# Minibinder edits against a putative ketosteroid isomerase homolog

The target is a putative ketosteroid isomerase homolog from Imperialibacter.

Target sequence: MKRTVLVFLCLLSVEVWGQQDRVFEQIDEQLWIPYIKAYNEFNTRAFMALHTPDVIRVKRESSQIMVGTAYRKNEYRRNSISQSKDWERNLEIRFIDRLVEGAIAYEVGYYRVSLHKPQSPPQVLYGMFHATLKRVDGEWKIYIDEDEVLDNFSDSQFYKCHPLQSAQK

Starting binder, the initial reference: SRSREGMSPEEKKDQDEHDYLMIELAVSQGLAVAESDIYAETGSLHALQEALEAEAEIASLQKQLAPVEARMKAHGLA

This is the structural model for those sequences.
Amino acid sequence: MKRTVLVFLCLLSVEVWGQQDRVFEQIDEQLWIPYIKAYNEFNTRAFMALHTPDVIRVKRESSQIMVGTAYRKNEYRRNSISQSKDWERNLEIRFIDRLVEGAIAYEVGYYRVSLHKPQSPPQVLYGMFHATLKRVDGEWKIYIDEDEVLDNFSDSQFYKCHPLQSAQK
Amino acid sequence: SRSREGMSPEEKKDQDEHDYLMIELAVSQGLAVAESDIYAETGSLHALQEALEAEAEIASLQKQLAPVEARMKAHGLA
């Protein structure tokens, strides 16, 4: 095989690598950035609109599964209660792994929530998530969201993980 | 408007009931919007049914709120 074929194969590899990064940036812009914003604002309508109608929510620490309407109802209740108590929160997410094939993505990472209740010191909560994403009508949405709250986790462990692709521009 | 410490047992019960009903109302209002959006986007008849059920629950909760709010207003709580 001549040198021309090797250069061609290298160019194809670079193009494929660039397409993957662009997909992760698209997921961040369409899904995770609005997700974080809606979460921090207790905006349940905006938050749930980032999920498929048939979303499956799995909470490992309580062995609980909620599907579709049940998950939406639960989120409206949780956020209404939190807002009635003037809670403030700030969400960050970081990734261990991000995989994409066509219109399906699988993302594994951690979340960090800084939670402030009036008259209490701020506290930090950590969890691990496994998210299956679908692209629906050109937009990335959460189809399966599995998470588990983590004990004995730290900022050092969290910030070693990969930030959003959009944050690396 | 009054602190909970100054309330009678009956006034505390009414305040707690009102708090509960207001949360459930917000839930049903939000769900009605969310399921209506899904129906509009997908044509899902399940979403339409859920939206109609949420609307019926809104009406039921408003009927339950009326007497509670009237009692609270009479006692200076609302």

All structures and binding outcomes here are predicted, not measured.

## L31K, A34R and E50P

Binder Leu31 rests against target Thr69 and Lys73, while Ala34 grazes target Arg72 and Tyr76. From the second helix, binder Glu50 meets target Thr69. With L31K, A34R and E50P, the predicted complex is much less stable. The binder sits differently, and none of the new residues holds a contact. The added positive charges may repel this basic surface, and proline may disrupt the helix.

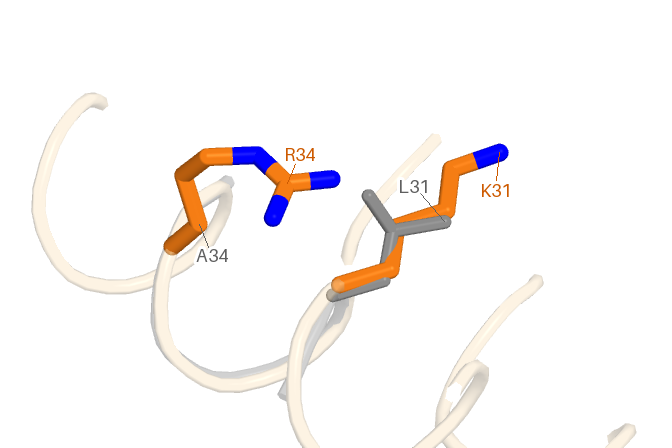
L31K and A34R, with the old binder overlaid on the new pose: old side chains are gray, new ones orange, and target residues, blue elsewhere, are too distant to draw. The close-ups each come from a single predicted structure, whose polar contacts are dashed; only those that persist from model to model count as bonds in the text.

## D37G and I38E

Binder Asp37 forms a salt bridge with target Arg45, and Ile38 lies against target Pro53 and Arg72. D37G with I38E greatly weakens predicted binding, leaving no reliable placement. Glycine cannot form the bridge, and glutamate probably suits the nonpolar proline ring poorly.

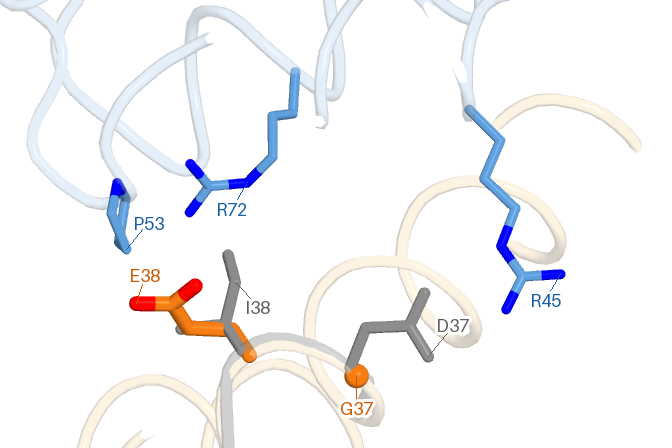
I38E and D37G overlaid on the earlier pose, near target Arg45, Pro53 and Arg72.

## V27E and G30Y

Binder Val27 contacts target Lys73, Tyr76 and Arg77, and the Gly30 backbone hydrogen-bonds to target Tyr76. For V27E with G30Y, computed affinity falls far below the reference. The binding mode is uncertain. Glutamate may sacrifice nonpolar packing, while tyrosine may obstruct the close approach that glycine allows.

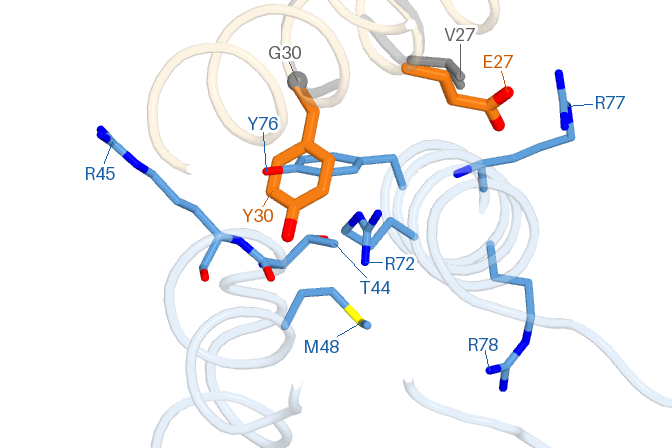
V27E and G30Y overlaid on the earlier pose, with target residues including Arg45, Tyr76 and Arg77.

## E24Q and E35Q

Binder Glu24 and Glu35 form salt bridges with target Arg77 and Arg72, respectively. Glu35 also touches and hydrogen-bonds to target Thr69. Given E24Q and E35Q, expected binding is sharply diminished, and no dependable complex emerges. Glutamine keeps the size but drops the charge, suggesting that at least one bridge matters.

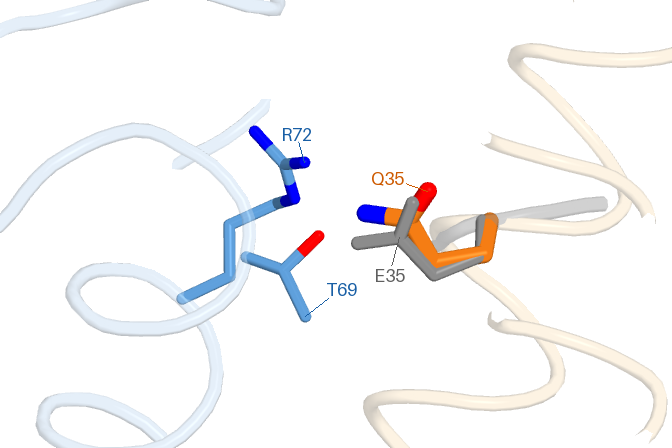
E35Q overlaid on the earlier pose, beside target Thr69 and Arg72.

## L31D and E50D

Binder Leu31 and Glu50 both touch target Thr69, and Leu31 also meets Lys73. The L31D, E50D design is predicted to bind far more weakly than the reference. Its position is unresolved. Even near a lysine, a short acid may be a poor substitute for leucine's nonpolar surface, and Asp50 has less reach than glutamate.

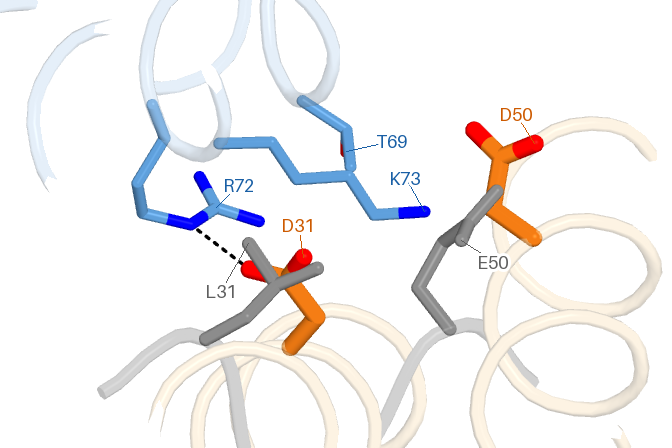
L31D and E50D near target Thr69, Arg72 and Lys73.

## G30V and E50Y

Binder Gly30 offers its backbone to target Tyr76, and Glu50 borders target Thr69. The edits are G30V and E50Y, and the predicted outcome is a steep decline. No orientation is convincing. A branched side chain at position 30 could crowd the target, though the bulky Tyr50 may also contribute.

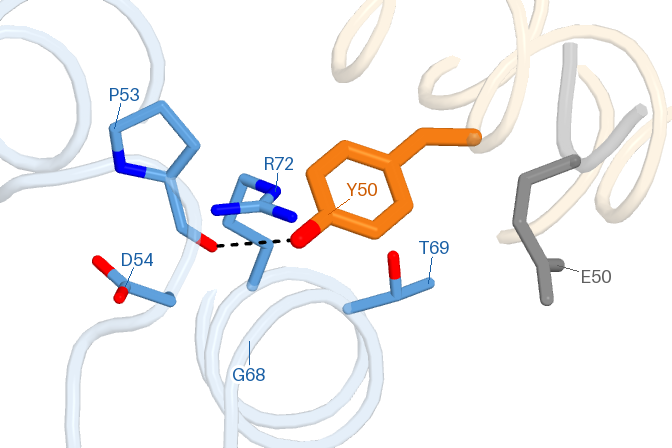
E50Y with target residues including Pro53, Thr69 and Arg72.

## E24Y, G30M and E35W

Binder Glu24, Gly30 and Glu35 make polar contacts with target Arg77, Tyr76 and the Thr69/Arg72 pair, respectively. With E24Y, G30M and E35W, the modelled complex is far less stable and cannot be placed with confidence. Lost salt bridges and added bulk are both plausible causes.

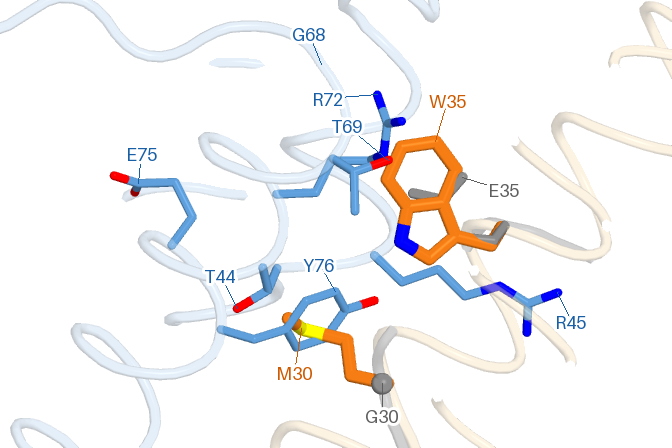
E35W and G30M overlaid on the earlier pose, with target residues including Thr69, Arg72 and Tyr76.

## A34F and D37E

Binder Ala34 only brushes target Arg72 and Tyr76, while Asp37 pairs with target Arg45. A34F with D37E strengthens predicted binding, and this design becomes the reference.

Phe34 nestles among target Arg45, Met48, Ala49 and Arg72, and Glu37 keeps the Arg45 bridge. Binder Leu31 gains contact with target Tyr76, while Ile23, Val27 and Val33 lose their packing with target Ser80, Lys73 and Arg45, respectively. The ring probably fills space that alanine leaves empty, lined partly by the nonpolar stems of the arginines, but neither edit is tested alone.

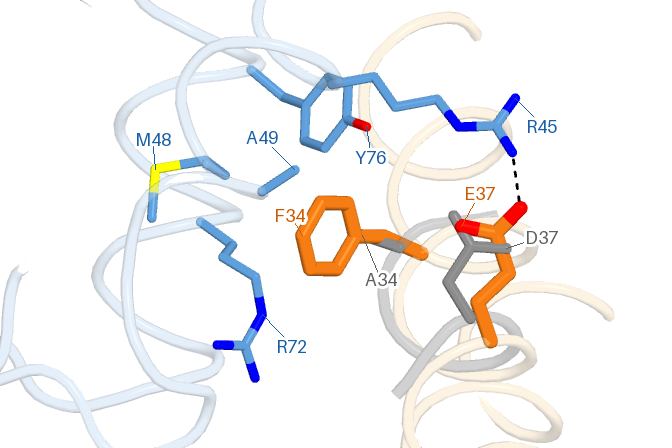
A34F and D37E with target Arg45, Met48, Ala49, Arg72 and Tyr76.

## I23G, V27M and E50H

Binder Ile23 contacts target Ile81, Val27 contacts target Tyr76 and Arg77, and Glu50 meets target Thr69. For I23G, V27M and E50H, computed affinity drops far below the new reference, with no trustworthy placement. Glycine removes a hydrophobic side chain and may loosen the helix, while methionine may fit less neatly than valine.

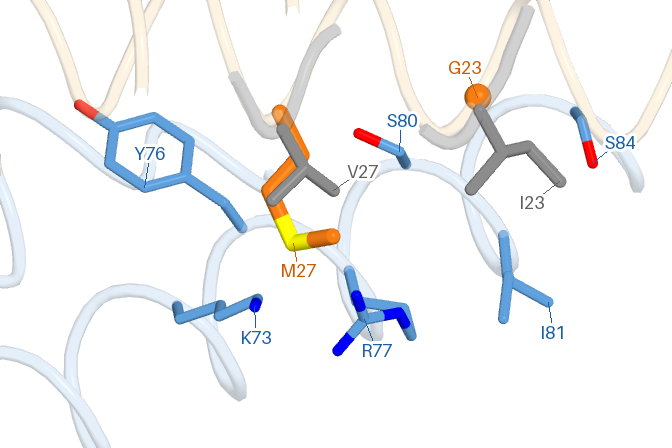
V27M and I23G overlaid on the earlier pose, with target residues including Tyr76, Arg77 and Ile81.

## L31Y, F34V and E37A

Binder Leu31 now lies against target Arg72, Lys73 and Tyr76. Phe34 occupies the patch around target Met48, and Glu37 bridges to target Arg45. Given L31Y, F34V and E37A, expected binding is greatly diminished and the arrangement is uncertain. Valine likely underfills the patch, alanine cannot bridge, and tyrosine may crowd its neighbors.

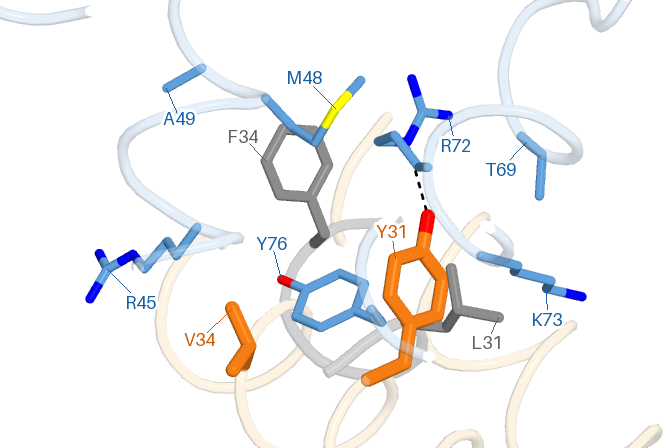
L31Y and F34V with target residues including Met48, Ala49, Arg72 and Tyr76.

## E24H, E35D and E50I

Binder Glu24 pairs with target Arg77, Glu35 engages target Arg72 and Thr69, and Glu50 also touches Thr69. The E24H, E35D, E50I design is predicted to be a much weaker binder, and it finds no clear binding mode. Histidine gives up the negative charge, and Asp35 may be too short to reach both partners.

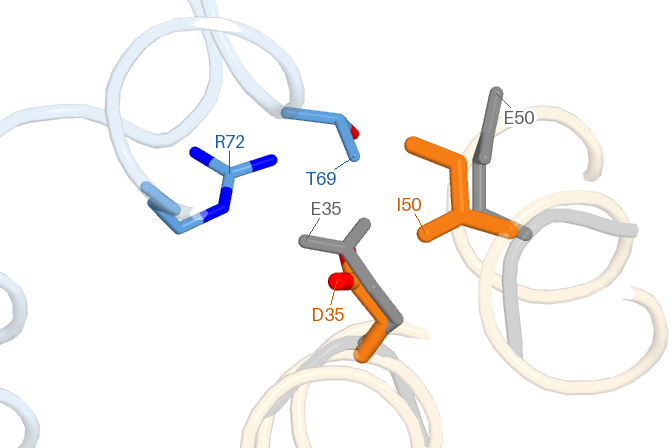
E35D and E50I overlaid on the earlier pose, near target Thr69 and Arg72.

## L31Y, V33I and E35L

Binder Leu31 sits against target Arg72, Lys73 and Tyr76, Val33 skims target Arg45, and Glu35 bonds to target Thr69 and Arg72. The edits L31Y, V33I and E35L bring a large predicted decline, without a credible placement. Leu35 can form neither a hydrogen bond nor a salt bridge through its side chain, and Tyr31 may again be too large.

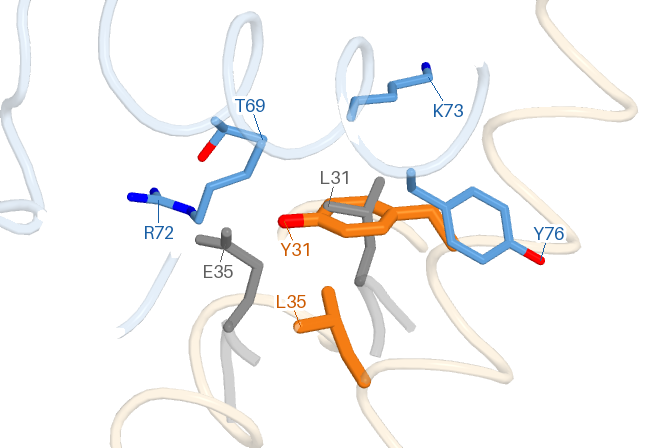
L31Y and E35L with target Thr69, Arg72, Lys73 and Tyr76.

## E24D and V33L

Binder Glu24 bridges to target Arg77, and Val33 makes slight contact with target Arg45. With E24D and V33L, the predicted complex is much less stable. Yet Asp24 keeps the bridge, Leu33 rests against Arg45, and binder Ile23 gains contact with Arg77. The contacts do not explain the loss.

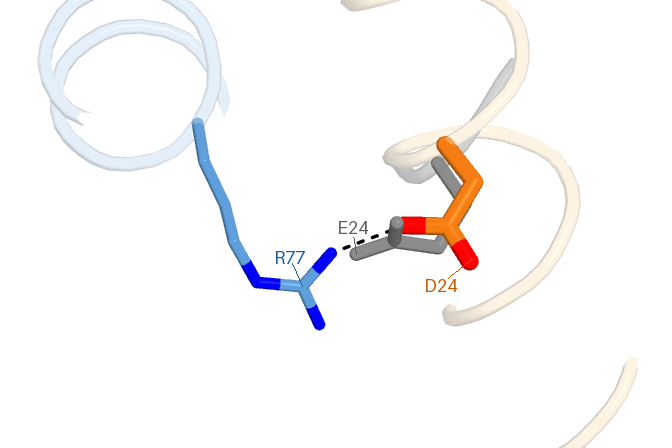
E24D beside target Arg77.

## A26H, V33D and E35H

Binder Ala26 and Val33 lightly touch target Ser80 and Arg45, respectively, while Glu35 engages target Thr69 and Arg72. Together, A26H, V33D and E35H greatly weaken predicted binding.

His26 and Asp33 remain marginal. His35 touches and hydrogen-bonds to both of Glu35's partners but forms no salt bridge. Binder Ile23 loses target Ile81, and Phe34 loses target Arg45. The missing charge pair and reduced packing may both count.

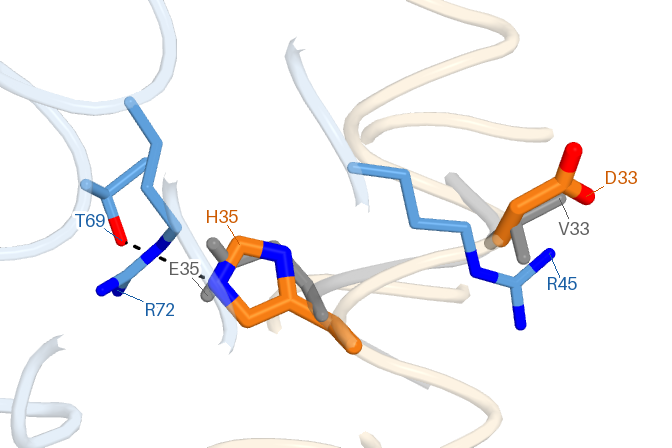
E35H and V33D near target Arg45, Thr69 and Arg72.

## E24Q, I38F and E50R

Binder Glu24, Ile38 and Glu50 contact target Arg77, Pro53 and Thr69, respectively. For E24Q, I38F and E50R, computed affinity is far below the reference, and the binder's position is in doubt. Replacing acids with a neutral and a basic residue probably suits this positive surface poorly, and Phe38 may be oversized.

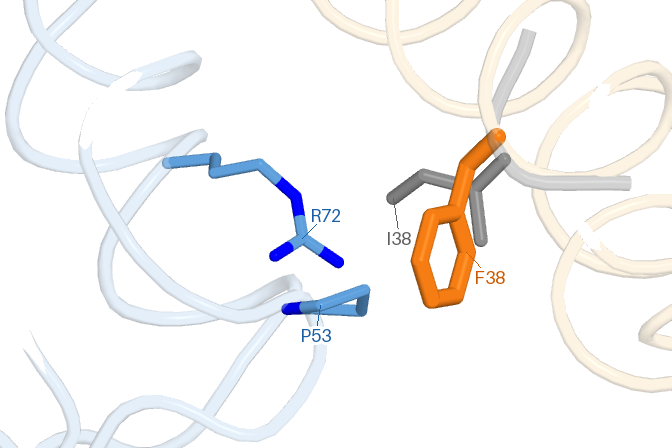
I38F overlaid on the earlier pose, near target Pro53 and Arg72.

## E24A and L31T

Binder Glu24 pairs with target Arg77, and Leu31 leans on target Arg72, Lys73 and Tyr76. Given E24A and L31T, expected binding is sharply diminished. The binder shifts, and neither new residue keeps a lasting contact. The smaller side chains likely surrender both the charge pair and the nonpolar packing.

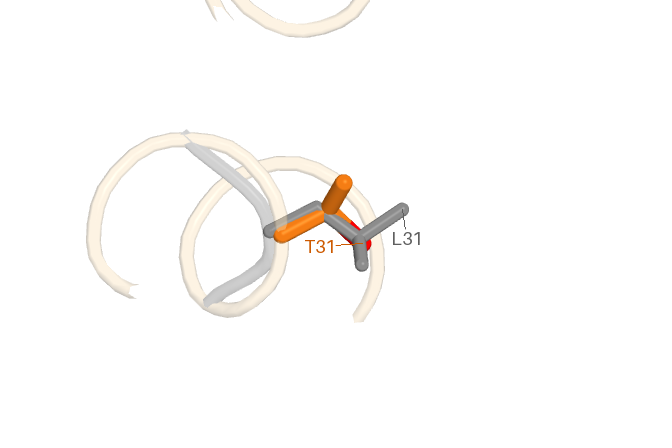
L31T, with the old binder overlaid on the new pose and no target residue close enough to draw.

## S1N, Q29E and L52K

Binder Ser1 in the terminal loop, Gln29 in the first helix and Leu52 in the second make no sustained target contact. The S1N, Q29E, L52K design is predicted to bind more strongly and becomes the reference. The new residues also stay off the target, so contacts do not account for the gain. An indirect effect on the binder's fold or charge distribution is possible.

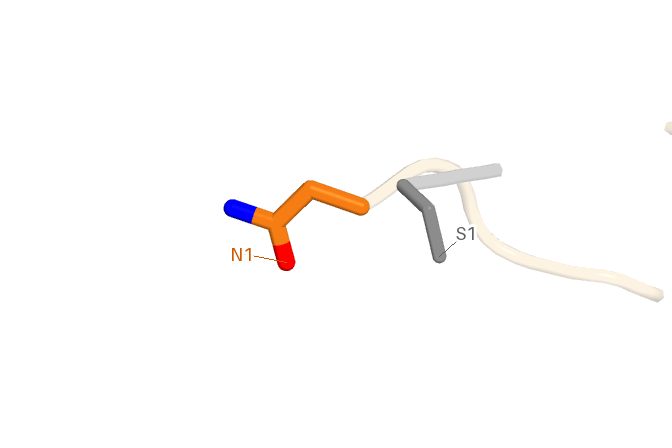
S1N, with no target residue close enough to draw.

## S3N, K12L and K13A

Binder Ser3 in the loop and Lys12 and Lys13 in the first helix have no persistent target partner. The edits S3N, K12L and K13A leave predicted binding about the same, and they are not carried forward. Their replacements make no lasting contacts either, which probably explains the tolerance.

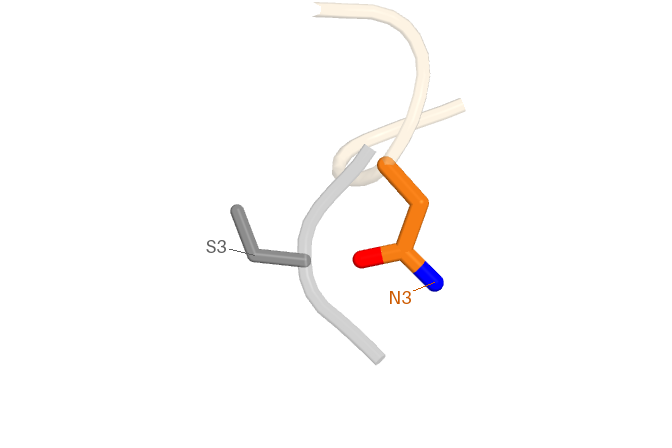
S3N, with no target residue close enough to draw.

## Final design and interface preferences

The best design carries S1N, Q29E, A34F, D37E and L52K. It is predicted to bind better than the starting design, with a confidently modelled interface.

Final sequence: NRSREGMSPEEKKDQDEHDYLMIELAVSEGLAVFESEIYAETGSLHALQEAKEAEAEIASLQKQLAPVEARMKAHGLA

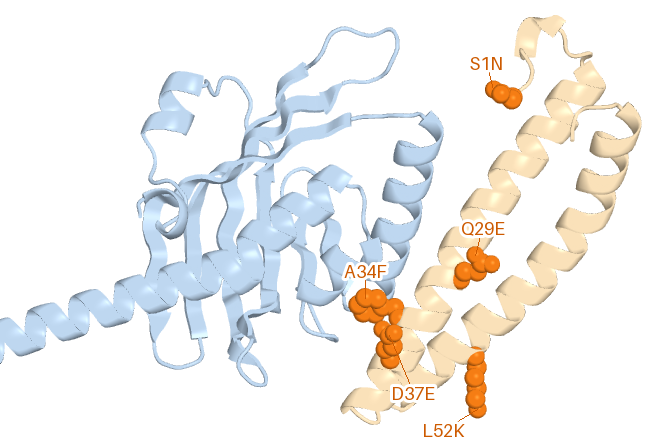
The final complex, with the target pale blue, the binder pale orange and side chains that differ from the start as orange spheres.

Because every design combines edits, preferences at single positions remain inferences. The predictions favor a binder helix that pairs acids with the target's arginines: Glu24 with Arg77, Glu35 with Arg72 and Thr69, and Glu37 with Arg45. Between them, they favor an aromatic Phe34 against target Arg45, Met48, Ala49 and Arg72, and a side-chain-free Gly30 whose backbone bonds to target Tyr76.

Aliphatic binder residues supply further packing: Ile23 on target Ile81, Val27 on Tyr76 and Arg77, Leu31 on Arg72, Lys73 and Tyr76, and Ile38 on Pro53 and Arg72. From the second helix, Glu50 meets target Thr69.

The predictions disfavor neutralizing or shortening the binder's glutamates at 24, 35 and 50, adding a side chain at 30, placing charged or polar residues at 27, 31 or 38, and introducing positive charge opposite the target's arginines.